Biochemist: The target is the DNA mismatch endonuclease Vsr from Enterobacterales: MADIVDKTTRSKIMSQVRSTNTKPELIIRKGLYEQGFRYRLYRTDLPGKPDLCLAKYKAVIFIHGCQWHWHGCPRSRMPATNIDYWKNKIERNIIRDRQHIQQLLNKEWRILIIWECAIKKSLLTQTLLLTQQWLCNGNLRYNQIEPLNKREVLLTEAKLLSDDDF

The starting design is a 79-residue minibinder: NEEEDYRELMRLEYIFSMIQYFFMEGESLSKVIKKLKRAIRKVKRLLKKTKYPDIRRDTKILLKNTKKLYRLVKKAKAQ

Modelled complex:
Amino acid sequence: MADIVDKTTRSKIMSQVRSTNTKPELIIRKGLYEQGFRYRLYRTDLPGKPDLCLAKYKAVIFIHGCQWHWHGCPRSRMPATNIDYWKNKIERNIIRDRQHIQQLLNKEWRILIIWECAIKKSLLTQTLLLTQQWLCNGNLRYNQIEPLNKREVLLTEAKLLSDDDF
Amino acid sequence: NEEEDYRELMRLEYIFSMIQYFFMEGESLSKVIKKLKRAIRKVKRLLKKTKYPDIRRDTKILLKNTKKLYRLVKKAKAQ
Repeated sequence: MADIVDKTTRSKIMSQVRSTNTKPELIIRKGLYEQGFRYRLYRTDLPGKPDLCLAKYKAVIFIHGCQWHWHGCPRSRMPATNIDYWKNKIERNIIRDRQHIQQLLNKEWRILIIWECAIKKSLLTQTLLLTQQWLCNGNLRYNQIEPLNKREVLLTEAKLLSDDDF
Repeated sequence: NEEEDYRELMRLEYIFSMIQYFFMEGESLSKVIKKLKRAIRKVKRLLKKTKYPDIRRDTKILLKNTKKLYRLVKKAKAQ
């Protein structure tokens, strides 16, 4: 009978899923704090509600879950089933995220996206090093950290996805 | 081989992320449960197959989290 539940209930359920494992954002927060960085969390006044805000560096960090992992990696394949449904849902999310990213860039914020797959134990040290290097290089404006393979991560230029990318 | 198992793990993590996304966007609990069942079967298959300790560890974590969401969504549907 309860095939539809409200957004508050869905959020509560989802928060419990992460409670049985170390959250990726906590891993990054801890690593940066240990390196001497200080930040604010949950700046709800900023577009997109970034996971970390480091005002000293005019930087925000988004830690994106695996739903953003299809960045064209040659080793990744999109599931064949439900492609149309999946594509439509992702397009709406991308449009909203594009608007938030544009608003942040217009306000001269620097933006780093760290993909959850880059926070795995074998990659974490490199990811934290690249994050530190990115924070300390103020010329870098909009970048992402993603796995190249199981042993390496790359810092690459991020770009705004458009409707034409779908 | 190790690269193949790693790619499968990444694909399954992606599928779980998409299920979470659809769940948070309001997809019916029946549809979410169906997707979670299928995902759990695939994650179990990789866990049985892979010999590599770091991939096994991450696959176990994925299985635990996927099963947790499945149980919670089933519980919510039963109410």

How does it sit?

Structural biologist: All structures and binding outcomes here are computed, not measured. Binder helix 1 lays Q20, F23 and M24 against target M14, and helix 3 adds L69 and L72 along target I13 to V17. The backbone of binder F23, G26 and E27 hydrogen-bonds to target R10, while L29 and S30 in helix 2 bond to target D3. This is our first reference.

Biochemist: What does E13->L/L69->K do to the binder?

Structural biologist: E13 in helix 1 has no steady contact; L69 rests on target M14 and V17. By the model, this design is less likely to bind. No reliable pose emerges, perhaps because lysine brings charge to a nonpolar patch.

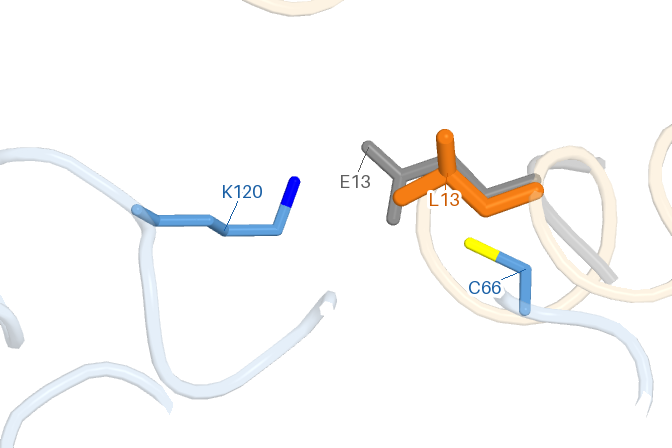
E13->L overlaid on the earlier pose near target C66 and K120, with the old side chain gray, the new orange and target residues blue. These views use one predicted model apiece and draw its polar contacts as dashes; some don't hold up in repeat predictions, and the text doesn't count them.

Biochemist: And R11->L/L29->E?

Structural biologist: R11 in helix 1 lacks a steady partner, while L29 lies against target D3 and V5. Predicted binding is weaker, with no dependable placement. Glutamate may be repelled by target D3.

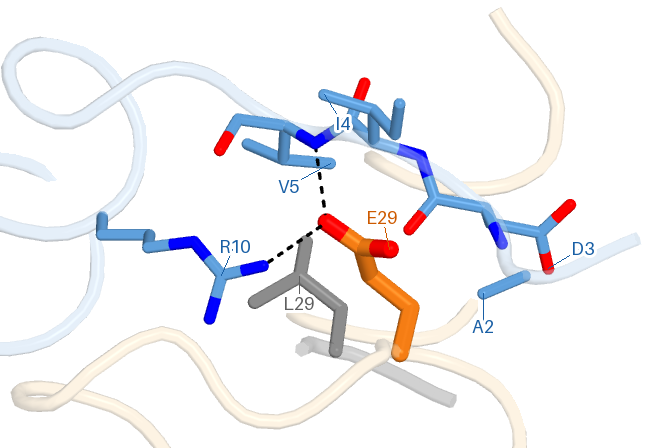
L29->E with target D3, V5 and R10.

Biochemist: What about M18->P/L72->F?

Structural biologist: M18 makes no steady contact, and L72 touches target I13 and Q16. The model makes binding less likely and settles on no pose. Proline could disrupt helix 1, though the bulkier phenylalanine may contribute.

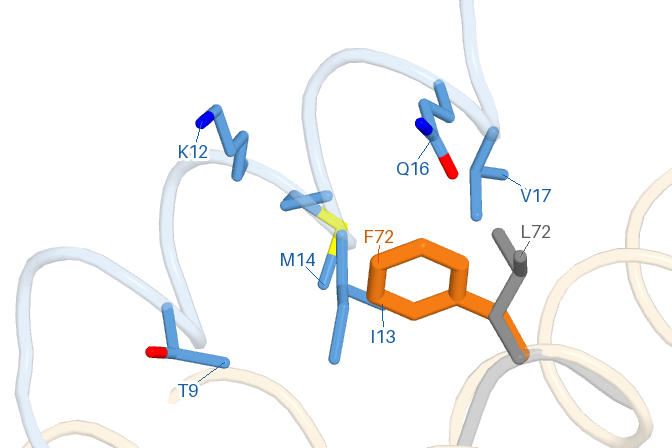
L72->F overlaid on the earlier pose, beside target I13 and Q16.

Biochemist: How does Y21->R/M24->I fare?

Structural biologist: In helix 1, Y21 has no steady partner and M24 meets target R10, S11 and M14. The design is predicted to bind more weakly. Its placement is uncertain; branched isoleucine might fit poorly where flexible methionine lay.

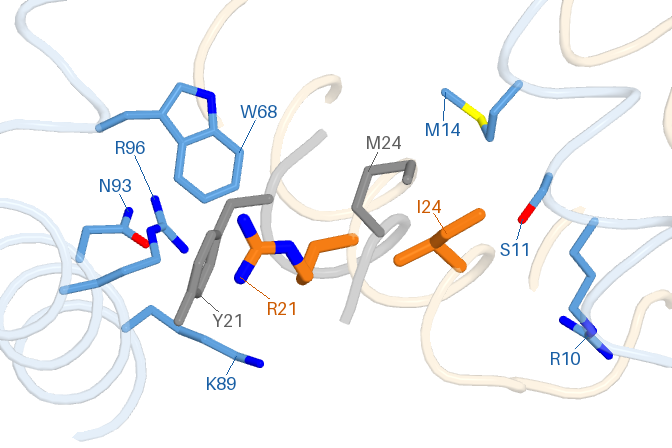
Y21->R/M24->I with target R10, S11, M14 and W68.

Biochemist: And F23->Y/L72->F?

Structural biologist: F23 covers target R10, I13 and M14, and L72 shares target I13. Binding is less likely, by the model, and no clear pose forms. Both residues grow, so they may crowd this patch.

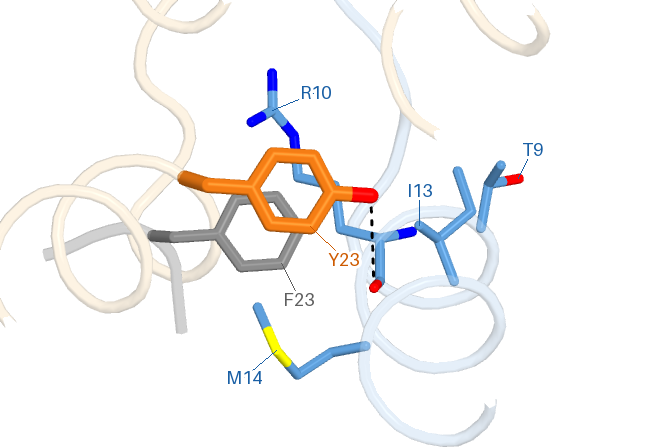
F23->Y with target R10, I13 and M14.

Biochemist: What happens with M24->L/S28->K/K77->Y?

Structural biologist: M24 contacts target R10, S11 and M14. Loop residue S28 grazes target D3, and K77 in helix 3 skims target M1 to D3. This design is predicted to bind more tightly and becomes the reference. L24 keeps target R10 and M14, K28 leans on target D3, and Y77 covers the target's first three residues, with a backbone hydrogen bond to A2. Binder M10 also reaches target R38. A better grip on the target's N-terminus may help, but no edit is isolated.

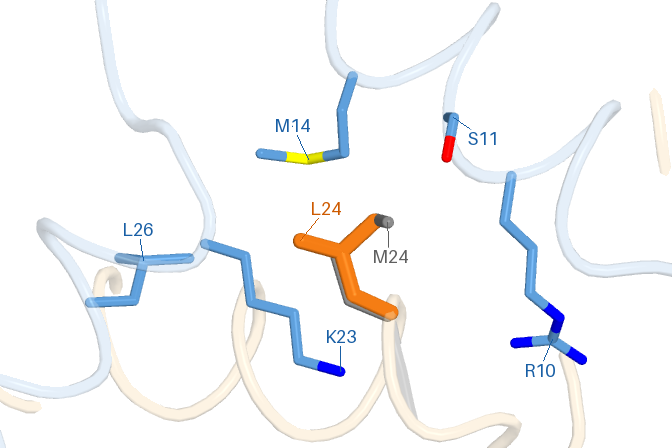
M24->L with target R10, S11 and M14, the old binder overlaid on the new pose.

Biochemist: From there, E25->F/N65->Q?

Structural biologist: E25 in helix 1 forms a salt bridge with target K23; N65 in helix 3 brushes target V17, R18 and Y42. Computed binding is far weaker, without a reliable pose. Losing the charge pair is a plausible cause.

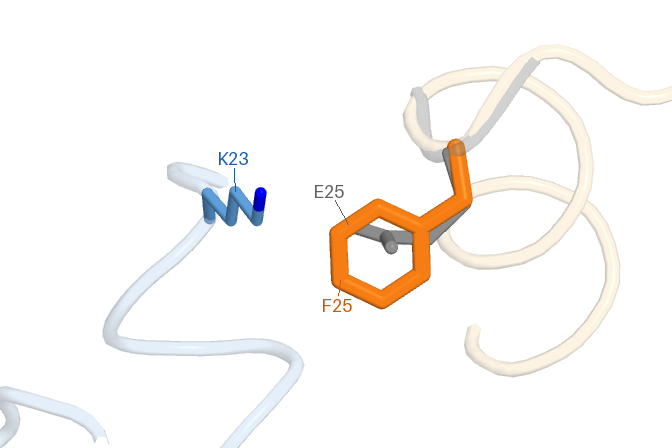
E25->F overlaid on the earlier pose, beside target K23.

Biochemist: And F16->Y/K68->N?

Structural biologist: F16 in helix 1 has no steady contact, and K68 in helix 3 just reaches target Q16 and V17. The model finds binding much less likely. There is no clear pose, and those sparse contacts do not explain the drop.

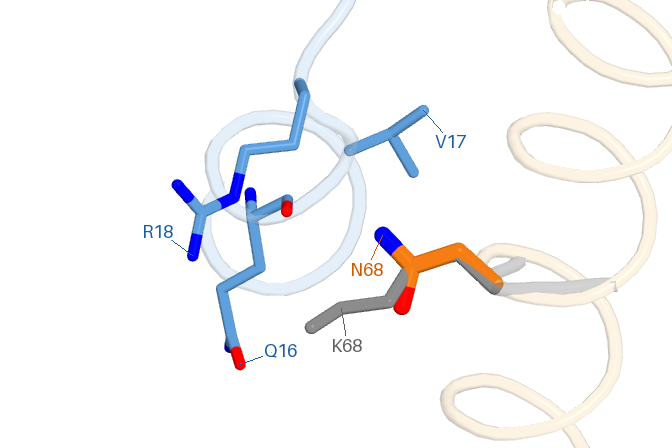
K68->N overlaid on the earlier pose, near target Q16, V17 and R18.

Biochemist: What of F23->L/E25->L/L29->E?

Structural biologist: F23 sits on target R10, I13 and M14, E25 pairs with target K23, and L29 holds target D3 and V5. The design is expected to bind far more weakly and finds no settled position. The lost ring, the lost salt bridge and an acid beside target D3 could each hurt.

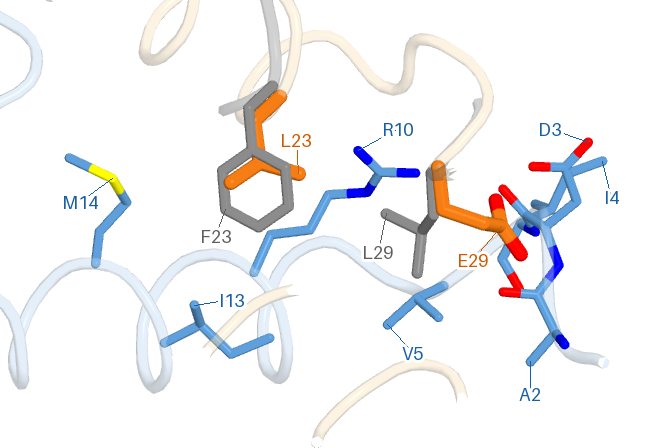
F23->L/L29->E overlaid on the earlier pose, with target D3, V5, I13 and M14.

Biochemist: And Y14->R/Q20->N/L29->V?

Structural biologist: In this reference, Y14 in helix 1 touches target Y33. Q20 meets target M14 and L26 and hydrogen-bonds to N21, while L29 holds target D3 and V5. Binding is far less likely, by the model, with no trustworthy pose. Arginine replaces an aromatic contact, and the two shorter side chains may fall short of their partners.

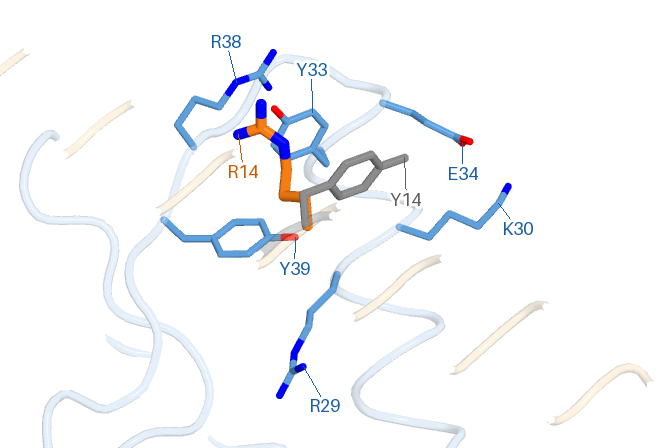
Y14->R overlaid on the earlier pose, near target R29, K30 and Y33.

Biochemist: What about D58->E/N65->L?

Structural biologist: In helix 3, D58 pairs with target R40, and N65 only brushes target V17, R18 and Y42. Predicted binding is far tighter, making this the reference. L65 now nestles against all three, and E58 keeps the salt bridge despite nearing target D45. Leucine probably suits the valine and aromatic ring better than a polar amide does, though glutamate's reach may also matter.

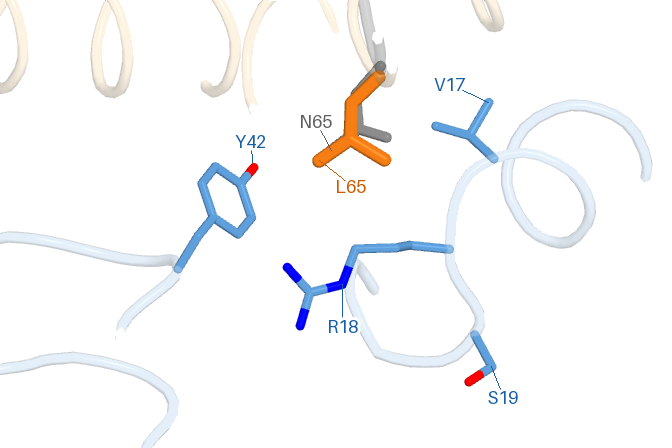
N65->L with target V17, R18 and Y42.

Biochemist: Then L24->F/K28->H/L29->F?

Structural biologist: L24 touches target R10, M14 and K23, while K28 and L29 both engage target D3. The design is predicted to bind more weakly. F24 shifts toward target S11 and L26, H28 has no steady partner, and F29 moves to target R10. Binder positions 29, 30 and 77 lose backbone hydrogen bonds to the target's N-terminus, suggesting that this anchor loosens.

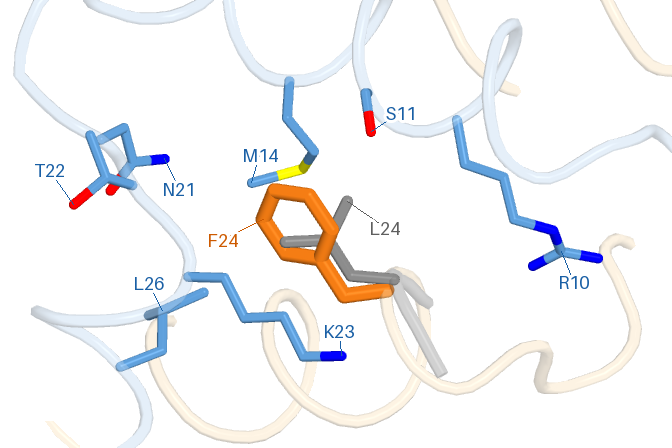
L24->F with target S11, M14, K23 and L26.

Biochemist: And R7->I/E13->Q/L65->N?

Structural biologist: R7 in helix 1 has no steady contact. E13 now forms a salt bridge with target R40 and a hydrogen bond to the target L41 backbone; L65 covers target V17, R18 and Y42. By the model, binding is much less likely, and the pose is unresolved. Removing the charge and the leucine may weaken two neighboring contacts around target Y42.

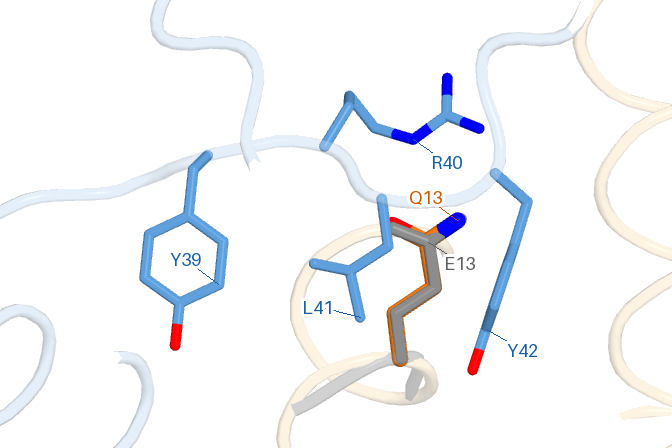
E13->Q overlaid on the earlier pose, with target R40, L41 and Y42.

Biochemist: How about M18->L/E27->R?

Structural biologist: M18 now rests on target K30, and the loop backbone at E27 bonds to target R10. Modelled binding is far weaker. The binder shifts: L18 meets target P79 and W86, R27 grazes target D3, and E13 loses its bond to target L41. Arginine may be unwelcome near target R10, but either edit could drive the move.

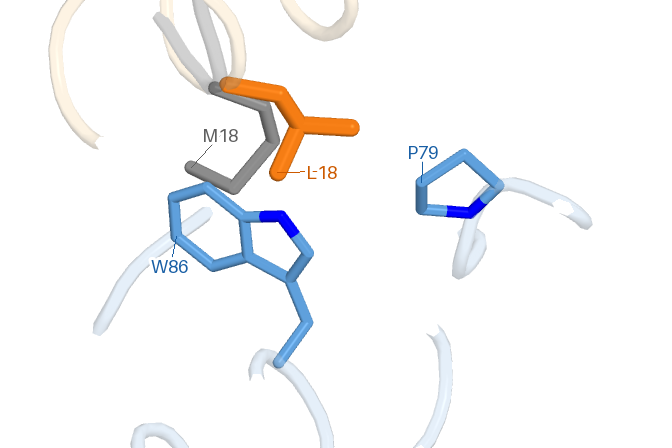
M18->L with target P79 and W86, the old binder overlaid on the new pose.

Biochemist: And E13->R/L62->E?

Structural biologist: E13 engages target R40, L41 and Y42, while L62 in helix 3 lightly touches that tyrosine. The model rates binding far less likely and gives no firm pose. Arginine facing target R40 probably turns attraction into repulsion, and glutamate may suit the ring poorly.

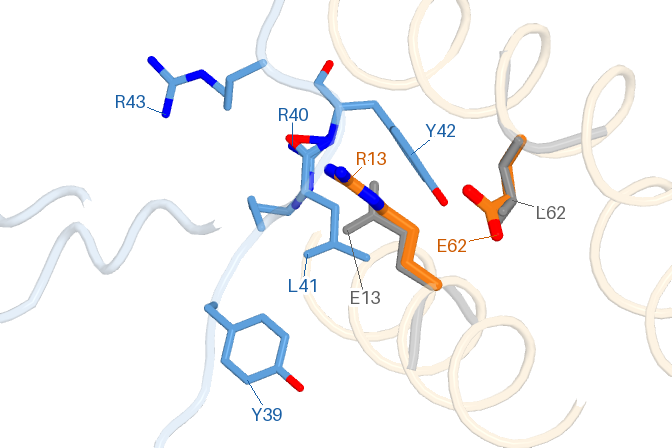
E13->R/L62->E overlaid on the earlier pose, with target R40 and Y42.

Biochemist: What does R7->I/M10->S do?

Structural biologist: In helix 1, R7 has no steady partner and M10 lies along target R38, Y39 and R40. The design is predicted to bind more tightly and becomes the reference. I7 still has no steady contact, but S10 hydrogen-bonds to the target Y39 backbone. Binder Y6 bonds to the target R38 backbone, Y21 meets target K23, and D54 pairs with target R40, although Q20 loses its bond to target N21 and L24 leaves target K23. Small, polar serine may let the target loop settle closer, but its effect is not isolated.

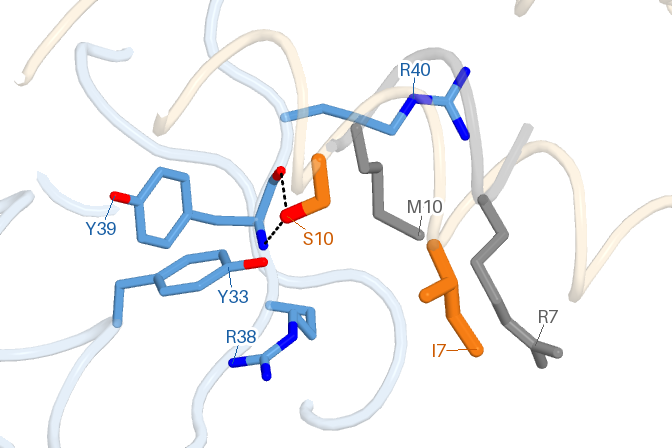
R7->I/M10->S with target R38, Y39 and R40.

Biochemist: And Y14->F/L24->F?

Structural biologist: Y14 touches target Y33, and L24 touches target R10 and M14. Computed binding is far weaker. F14 keeps its partner, while F24 trades target R10 for K23 and L26. Binder Y6 and S10 lose contacts with target R38, and Y21 leaves target K23. A ring at 24 may disturb the seating of helix 1, though the missing hydroxyl at 14 could matter too.

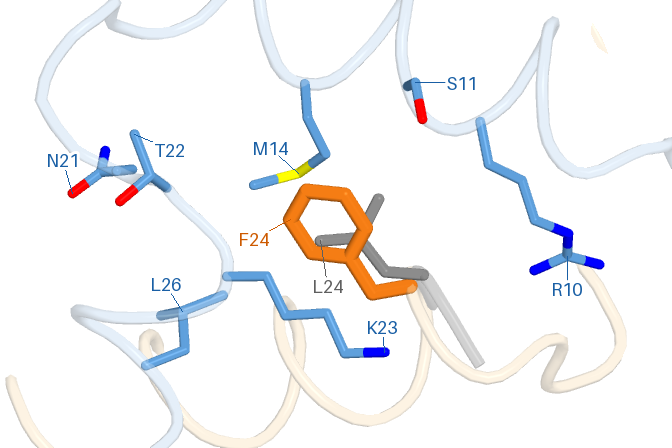
L24->F with target R10, M14, K23 and L26.

Biochemist: Which design comes out best?

Structural biologist: The one carrying R7->I/M10->S/M24->L/S28->K/D58->E/N65->L/K77->Y, predicted to bind far more tightly than the start: NEEEDYIELSRLEYIFSMIQYFFLEGEKLSKVIKKLKRAIRKVKRLLKKTKYPDIRRETKILLKLTKKLYRLVKKAYAQ

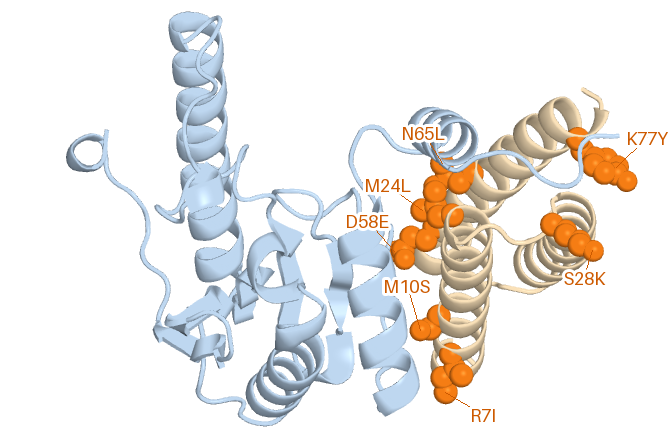
The final complex, with the target pale blue, the binder pale orange and side chains that differ from the start as orange spheres.

Biochemist: So what does this target want?

Structural biologist: The edits come in groups, so individual preferences are inferences. Along target R10 to V17, the predictions favor nonpolar packing from binder F23, L24, L65, L69 and L72, with L65 also reaching target Y42. At the target's N-terminus they favor binder K28, L29 and Y77, combining packing with backbone hydrogen bonds.

For the basic target loop from R38 to R43, they favor acids at binder 13, 54 and 58, with hydrogen bonds from Y6 and a small S10. An acid at binder 25 complements target K23. They disfavor phenylalanine at binder 24 or 72, glutamate at 29, positive charge at 13, 27 or 69, and proline within helix 1.